Reshaping an antibody against a tail assembly chaperone

The surface covered by the antibody was a stretch of short helices and loops on a tail assembly chaperone, largely acidic, with some small nonpolar side chains at one end.

Target sequence: MTQATDVVAYTYSAENWTPLGLVEVGIREGWLAPAARDMDAEEVLDQAQHQFGIDRYDEGTFDSGTFPKVIFETDIEPDEQFRNEHGEYVHIN

Starting antibody Fv: VH: EVQLQQSGPELVKPGASVKMSCKASGYTFTDYSMHWVKQKPGQGLEWIGYIKIYYGSTKYNEKFKGKATLTSDKSSSTAYMELSSLTSEDSAVYYCARNFTLGYWGQGTLVTVSA VL: DIVMTQSPATLSVTPGDRVSLSCRASQSINGALHWYRQKSHESPRLLIKYASDLASGIPSRFSGSGSGSDFTLSINSVEPEDVGVYYCQNSYTVPLTFGSGTKLEIK

Predicted starting complex, target first:
Amino acid sequence: MTQATDVVAYTYSAENWTPLGLVEVGIREGWLAPAARDMDAEEVLDQAQHQFGIDRYDEGTFDSGTFPKVIFETDIEPDEQFRNEHGEYVHIN
Amino acid sequence: EVQLQQSGPELVKPGASVKMSCKASGYTFTDYSMHWVKQKPGQGLEWIGYIKIYYGSTKYNEKFKGKATLTSDKSSSTAYMELSSLTSEDSAVYYCARNFTLGYWGQGTLVTVSA
Amino acid sequence: DIVMTQSPATLSVTPGDRVSLSCRASQSINGALHWYRQKSHESPRLLIKYASDLASGIPSRFSGSGSGSDFTLSINSVEPEDVGVYYCQNSYTVPLTFGSGTKLEIK
Repeated sequence: MTQATDVVAYTYSAENWTPLGLVEVGIREGWLAPAARDMDAEEVLDQAQHQFGIDRYDEGTFDSGTFPKVIFETDIEPDEQFRNEHGEYVHIN
Repeated sequence: EVQLQQSGPELVKPGASVKMSCKASGYTFTDYSMHWVKQKPGQGLEWIGYIKIYYGSTKYNEKFKGKATLTSDKSSSTAYMELSSLTSEDSAVYYCARNFTLGYWGQGTLVTVSA
Repeated sequence: DIVMTQSPATLSVTPGDRVSLSCRASQSINGALHWYRQKSHESPRLLIKYASDLASGIPSRFSGSGSGSDFTLSINSVEPEDVGVYYCQNSYTVPLTFGSGTKLEIK
């Protein structure tokens, strides 16, 4: 189980996303319910896992082109940008 | 193992308030939302609302706005619900449950409002 | 609010029967549907999440199917311990809503 305090962003569909940015993409693309806006990261990923038919704890079953991969705070470069829920590129650090 | 331990039954008079607790163990309390559900005797389930523990943000079913108030104490891993202005319609068992899938439930707190 | 309609209200069966419980949402909820069983004097227990995913520790005789707005919980060989009320729950939008329940009885 991934701890919510470690997940600060996602890579998906050739982009880096803030948590709410990913949720809005998932709702638009139909693999997240609108209630996902109210969910914590673990529940968002569990819902996505079901829709994509993968085991998110076994990285051999997916790649970031087809399922969101988590980005931990320690993996972020200071100048790195992430797309948010408004379509804007922002910094997290 | 995940456990949610709720406070004991309450017998209260109309017009009073009651505050019940839900103590969590076996997981990182701040990582998950806590939901509250009402069940009147012999009846179905009604969602009251949630609290996201990390930031303390809440959302309520419109039917319970002004009736229920959800809070938490991170240091004791305890979620609370206060019901105000009690009437006989508030007599029910109240459950806490973790997350939107409601995968783990407390044992329930019986509230009886008696004139 | 999404209305969840369950049928039948009561189902009386013989042990070993295959049964199906119906849940219909008032709009498409795209598989954001969960099933619970509540035994007498107990808290509800999650059986199926996301329409078809069996929850941990739940016997394989339970299964779920459906998408959109029509969902089915199946028990392929009912056992006496399955007596209880079964609820479906929408998690597509807030507020979360439950069906009125199907009571399963054993003859």

Every structure was modelled, and each verdict on binding came from computation rather than measurement. Numbering runs sequentially along each chain. Antibody residues are marked heavy or light, and unmarked residues are the target's. Each design was compared with the working design, the best up to that point.

We began with heavy Ser33Asn/Lys52Leu and light Tyr92His. The serine hydrogen-bonded through its backbone to target Asp40, the lysine lay near Asp38 to Asp40, and the tyrosine rested on Ala33 and Pro34, with a backbone bond to Ala35. The design was predicted to bind far worse. No reliable pose emerged, and the blame could not be divided.

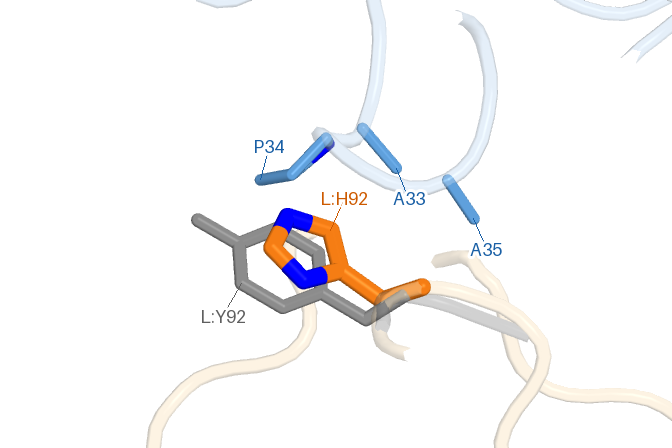
Light Tyr92His overlaid on the earlier pose near Ala33, Pro34 and Ala35, with the old side chain gray, the new orange and the target blue. Only one of the repeated predictions is pictured each time, with dashes for its possible hydrogen bonds; only those that persist from model to model count as bonds in the text.

Next came heavy Tyr50Val/Asn99Asp and light Ser91Ile. The tyrosine packed against Asp38 and hydrogen-bonded to it, the asparagine leaned on Glu43, and the serine grazed Ala33, Ala35 and Met39. This was predicted to be damaging, with no dependable pose. Valine cannot supply that hydrogen bond, and aspartate might repel Glu43.

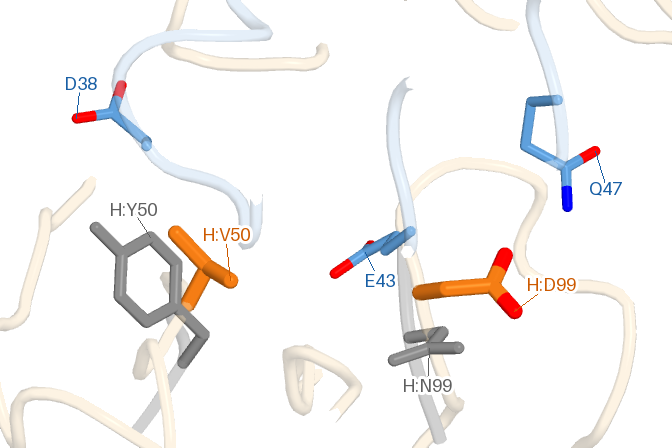
Heavy Asn99Asp/Tyr50Val with target Asp38, Glu43 and Gln47.

Heavy Asp31Asn/Ser33Thr and light Asn30Lys changed residues touching Ala4, Asp40 and the Gly30 backbone, respectively. By the model, this design was much less likely to bind. Its placement was too uncertain to suggest why.

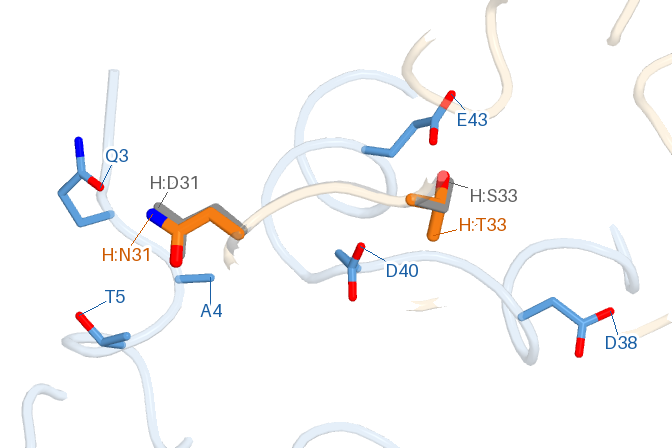
Heavy Asp31Asn/Ser33Thr overlaid on the earlier pose near target Ala4, Asp40 and Glu43.

Heavy Gly103Asp altered a CDR-H3 residue with no steady hold on the target. It was expected to reduce affinity. The aspartate made no steady contact either, yet the pose changed, so direct contacts did not explain the loss.

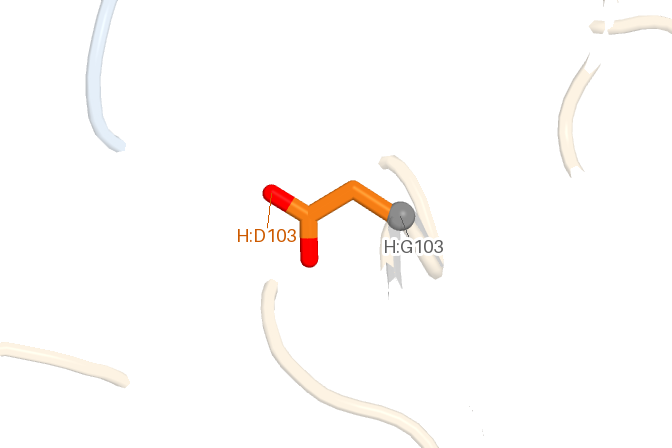
Heavy Gly103Asp, with the old binder overlaid on the new pose and no target residue close enough to draw.

In light Asn30Arg/Ser52Gly/Asp53Glu, the asparagine had bonded to the Gly30 backbone, the serine had brushed His50, and the aspartate had packed against and hydrogen-bonded to His50. The design was predicted to bind worse. No pose was trustworthy, though disturbed contacts with His50 were one possible cause.

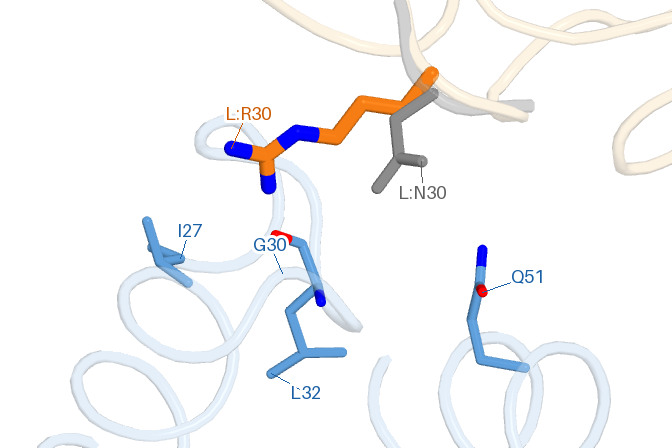
Light Asn30Arg overlaid on the earlier pose near target Gly30 and Leu32.

Heavy Asp31Asn was then tried alone, at the CDR-H1 position resting on Ala4. It was predicted to be advantageous and entered the working design. The asparagine only grazed Asp40, so the benefit probably came from removing a negative charge near an acidic surface.

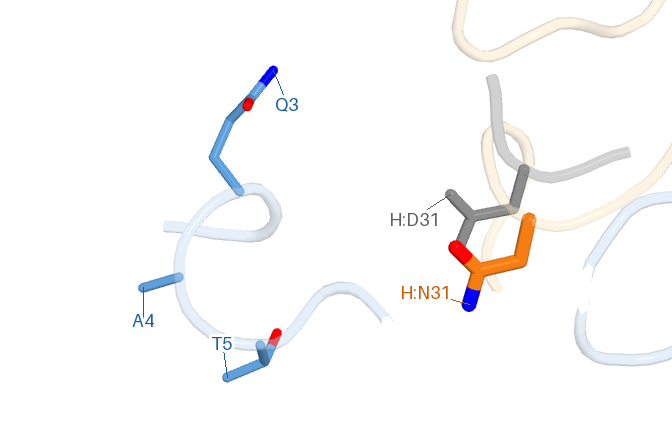
Heavy Asp31Asn with target Gln3, Ala4 and Thr5.

Heavy Thr101Ile replaced a CDR-H3 residue that now just brushed Glu43. The model made this design less likely to bind. Isoleucine packed on Gln47 and bonded to Glu43 through its backbone, but the pose shifted. Despite new contacts elsewhere, heavy Lys52 lost a salt bridge to Asp40 and the light chain lost contacts with Gly30 and His50, perhaps outweighing the gains.

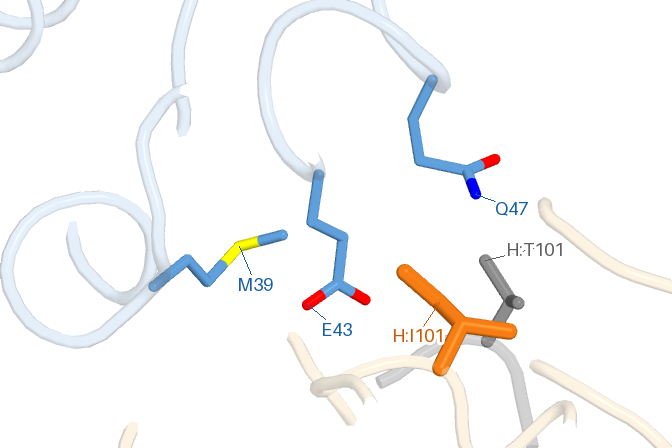
Heavy Thr101Ile with target Met39, Glu43 and Gln47.

Light Tyr50Arg exchanged the CDR-L2 ring lying against Gln47 and His50. The mutation was predicted to be severely damaging, and no clear pose remained. That helical face apparently suited a flat ring better than a flexible cation, despite the acids nearby.

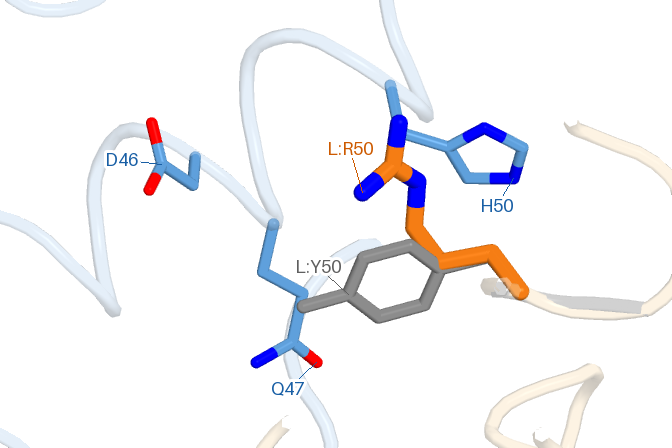
Light Tyr50Arg overlaid on the earlier pose near target Asp46, Gln47 and His50.

We turned to heavy Asn31Ser and light Tyr92Thr/Val94Asn. The asparagine skimmed Asp40, the tyrosine covered Ala33 and Pro34, and the valine lightly touched Ala35 and Asp38. Affinity was expected to fall sharply. There was no convincing pose, but threonine would plausibly cover less of the proline than a ring did.

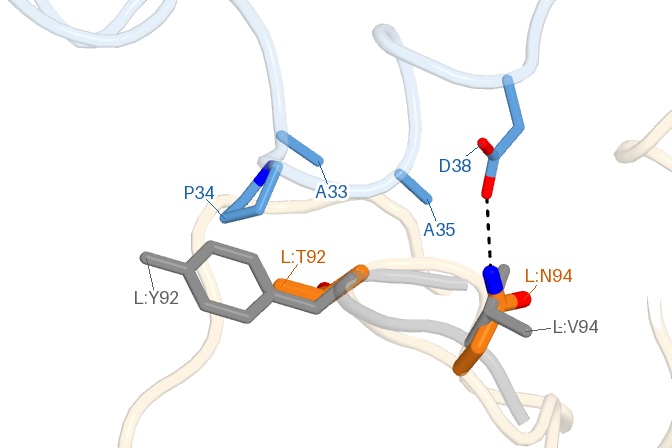
Light Tyr92Thr/Val94Asn with target Ala33, Pro34, Ala35 and Asp38.

Heavy Ser33Asn/Phe100Arg and light Tyr50Lys replaced a serine now bonded to Glu43, a phenylalanine packed on Asp38, Met39 and Glu43, and the ring against Gln47 and His50. The design was predicted to bind worse. The antibody moved to another surface, where the new asparagine bonded to Asp75 and Glu77, the arginine paired with Glu73, and the lysine grazed Asn93. Together the mutations may have spoiled the original fit.

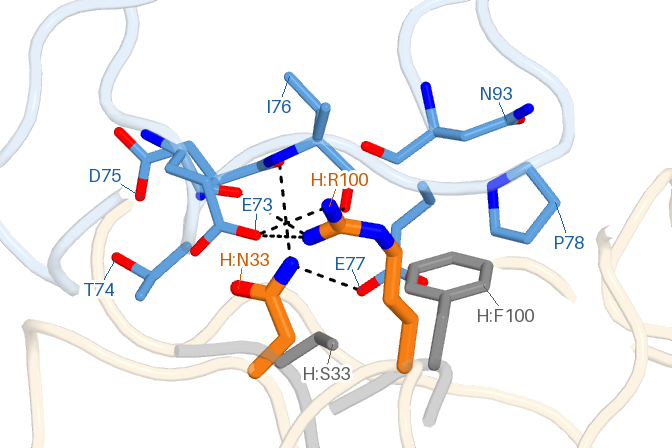
Heavy Phe100Arg/Ser33Asn near target Glu73, Asp75 and Glu77, with the old binder overlaid on the new pose.

Heavy Tyr50Leu/Tyr54Phe and light Tyr92Leu changed tyrosines that bonded to Asp38, brushed Gln3 and covered Ala33 and Pro34, respectively. Binding was far less likely, by the model, which found no firm pose. Losing the hydroxyl at Asp38 or the ring over Pro34 could have been responsible.

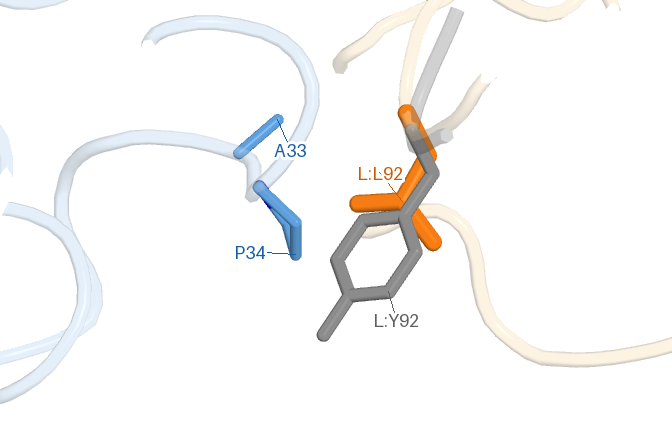
Light Tyr92Leu with target Ala33 and Pro34.

Light Tyr50Gln/Ser91Glu/Val94Tyr altered the ring on Gln47 and His50 and residues with faint contacts between Ala33 and Met39. The combination was predicted to be highly damaging. Glutamine still packed on the helix and the new tyrosine met Ala35 and Asp38, but glutamate, lying on Met39, came close to Glu43. Repulsion may have driven the accompanying shift, which broke heavy-chain salt bridges to Asp38 and Asp40.

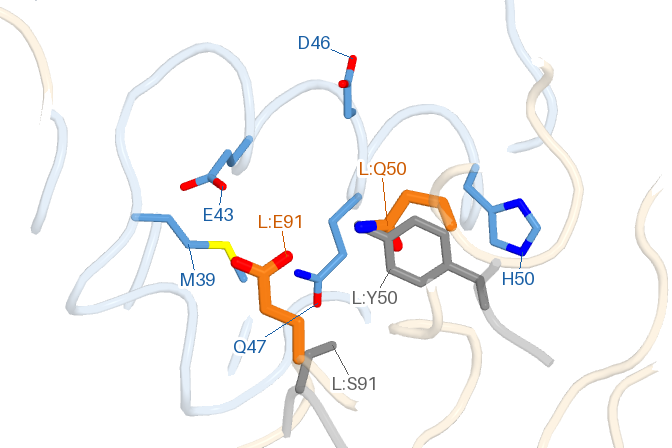
Light Tyr50Gln/Ser91Glu with target Met39, Glu43, Gln47 and His50.

In heavy Lys52Arg/Tyr54His/Phe100Ala, the lysine had touched Asp38 and paired with Asp40, the tyrosine had grazed Gln3, and the phenylalanine had packed on Asp38, Met39 and Glu43. These were predicted to be tolerated, changing little, and were not kept. Arginine retained the salt bridge and bonded to the Met39 backbone, histidine brushed Asp6, and alanine preserved a backbone bond to Glu43. Either the phenylalanine ring mattered little or the other mutations compensated.

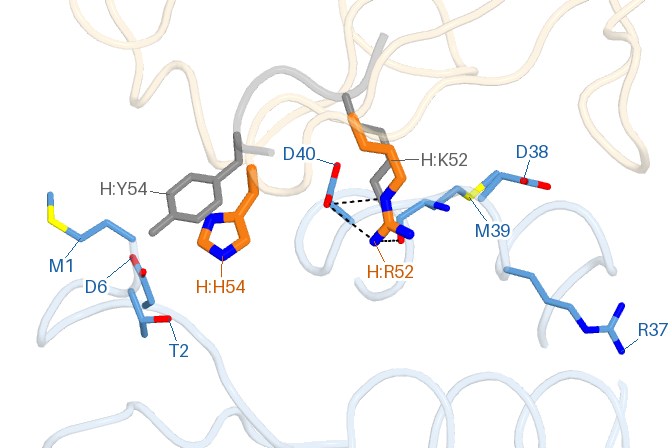
Heavy Lys52Arg/Tyr54His with target Asp6, Met39 and Asp40.

Heavy Tyr54Lys and light Tyr50Leu/Tyr92Leu replaced the tyrosine near Gln3 and the rings on Gln47 and His50 and on Ala33 and Pro34. This design was predicted to bind much worse and had no settled pose. The light-chain rings were the likelier cause, since every design replacing either had lost ground.

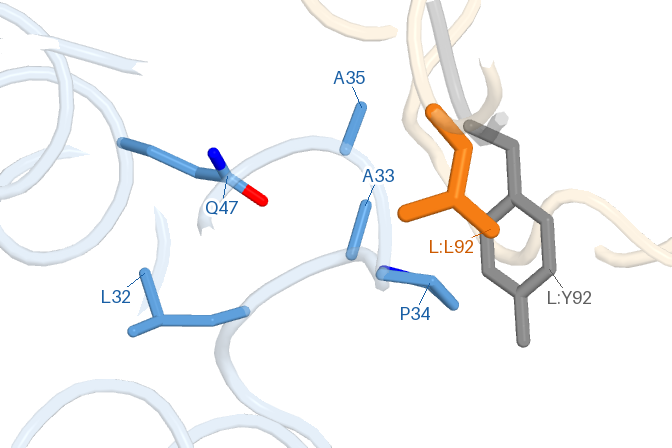
Light Tyr92Leu overlaid on the earlier pose near target Ala33, Pro34 and Ala35.

Heavy Tyr54Arg and light Asn30Arg/Ala32Phe changed the tyrosine grazing Gln3, the asparagine bonded to Gly30, and an alanine scarcely reaching Ala33. The set was expected to enhance affinity and became the working design. The heavy arginine formed a salt bridge with Asp6, the light arginine lay against Gly30, and phenylalanine packed on Leu32, Ala33 and Gln47. Charge pairing and fuller nonpolar contact could both have helped, though neither was isolated.

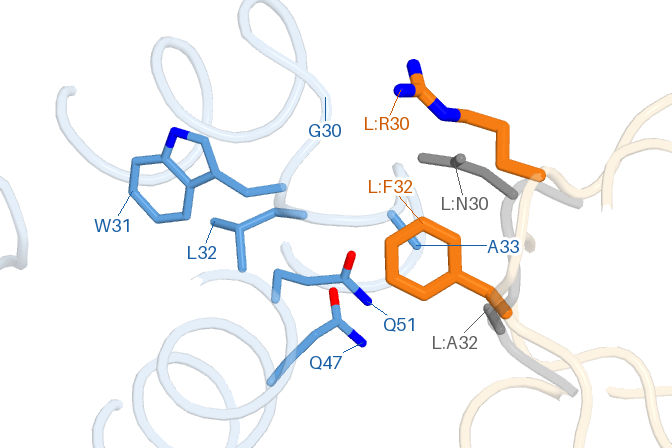
Light Ala32Phe/Asn30Arg with target Gly30, Leu32, Ala33 and Gln47.

Heavy Lys52Arg/Asn99Gly/Thr101Ile replaced the lysine paired with Asp40, the asparagine against Glu43, and a threonine now without steady contact. The design was predicted to bind better, and all three were carried forward. Arginine bonded to the Met39 backbone, glycine skimmed Glu43, and isoleucine packed on Gln47. Heavy Arg54 switched from Asp6 to Asp40, while heavy Asn31 and Tyr32 gained contacts with Glu43 and Asp46. Isoleucine alone had been unfavorable, so context evidently mattered; perhaps glycine made room.

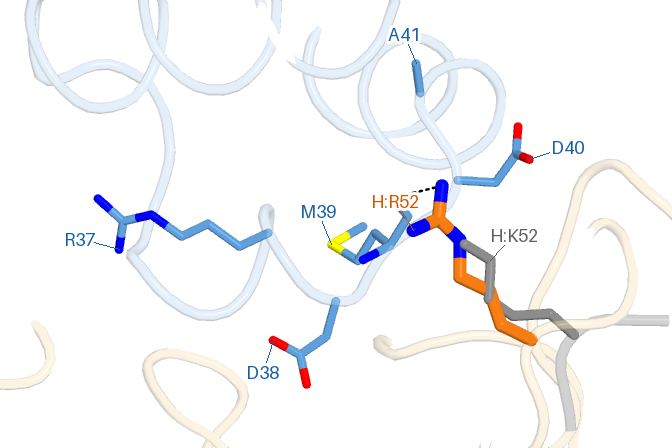
Heavy Lys52Arg with target Asp38, Met39 and Asp40.

Heavy Asn31Tyr/Tyr32Glu/Arg52Asn changed the asparagine against Glu42 and Glu43, the tyrosine packed on Glu43 and hydrogen-bonded to Asp46, and the arginine bonded to Met39. A large reduction in affinity was expected. The new tyrosine kept its predecessor's contacts and added bonds to the Thr5 and Val7 backbones, but the new asparagine lost the Met39 bond. Glutamate sat near Glu43 and Asp46, making repulsion a likely contributor.

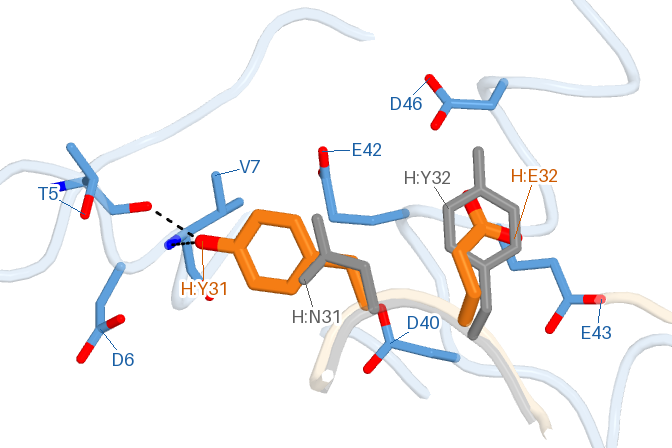
Heavy Asn31Tyr/Tyr32Glu with target Thr5, Val7, Glu43 and Asp46.

The best design overall combined heavy Asp31Asn/Lys52Arg/Tyr54Arg/Asn99Gly/Thr101Ile with light Asn30Arg/Ala32Phe. It was predicted to bind far better than the start, with moderate confidence in its interface.

Final antibody Fv: VH: EVQLQQSGPELVKPGASVKMSCKASGYTFTNYSMHWVKQKPGQGLEWIGYIRIRYGSTKYNEKFKGKATLTSDKSSSTAYMELSSLTSEDSAVYYCARGFILGYWGQGTLVTVSA VL: DIVMTQSPATLSVTPGDRVSLSCRASQSIRGFLHWYRQKSHESPRLLIKYASDLASGIPSRFSGSGSGSDFTLSINSVEPEDVGVYYCQNSYTVPLTFGSGTKLEIK

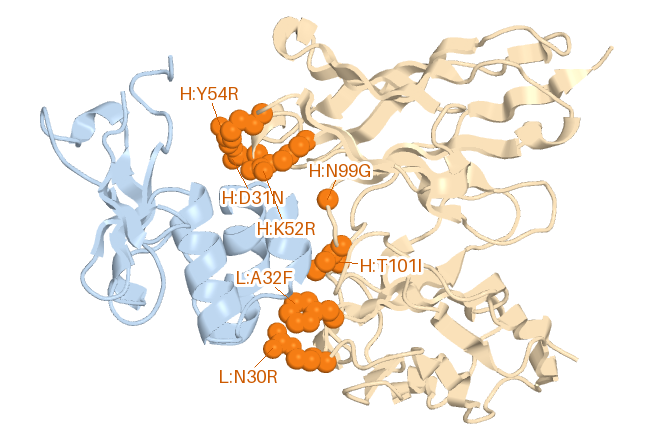
The whole final complex, with the target pale blue, the binder pale orange and side chains differing from the start as orange spheres.

For the target's acidic stretch, the predictions favored cations and neutral hydrogen-bonding side chains. Heavy Tyr50 and Lys59 held Asp38, heavy Arg52 and Arg54 met Met39 and Asp40, and heavy Asn31, Tyr32 and Ser33 lined Glu42, Glu43 and Asp46. For the patch from Leu32 to Pro34, they favored rings at light positions 32 and 92, with light Arg30 reaching Gly30. Heavy Phe100 and Ile101 added packing on Met39 and Gln47, although that ring seemed replaceable and the isoleucine depended on context. Much of this evidence came from grouped mutations.

The predictions argued against placing acids near Glu43 and Asp46, enlarging heavy Ser33, or replacing heavy Tyr50 or light Tyr92. They also favored keeping light Tyr50, whose lone exchange for arginine was costly, even though it was not among the final design's main contacts.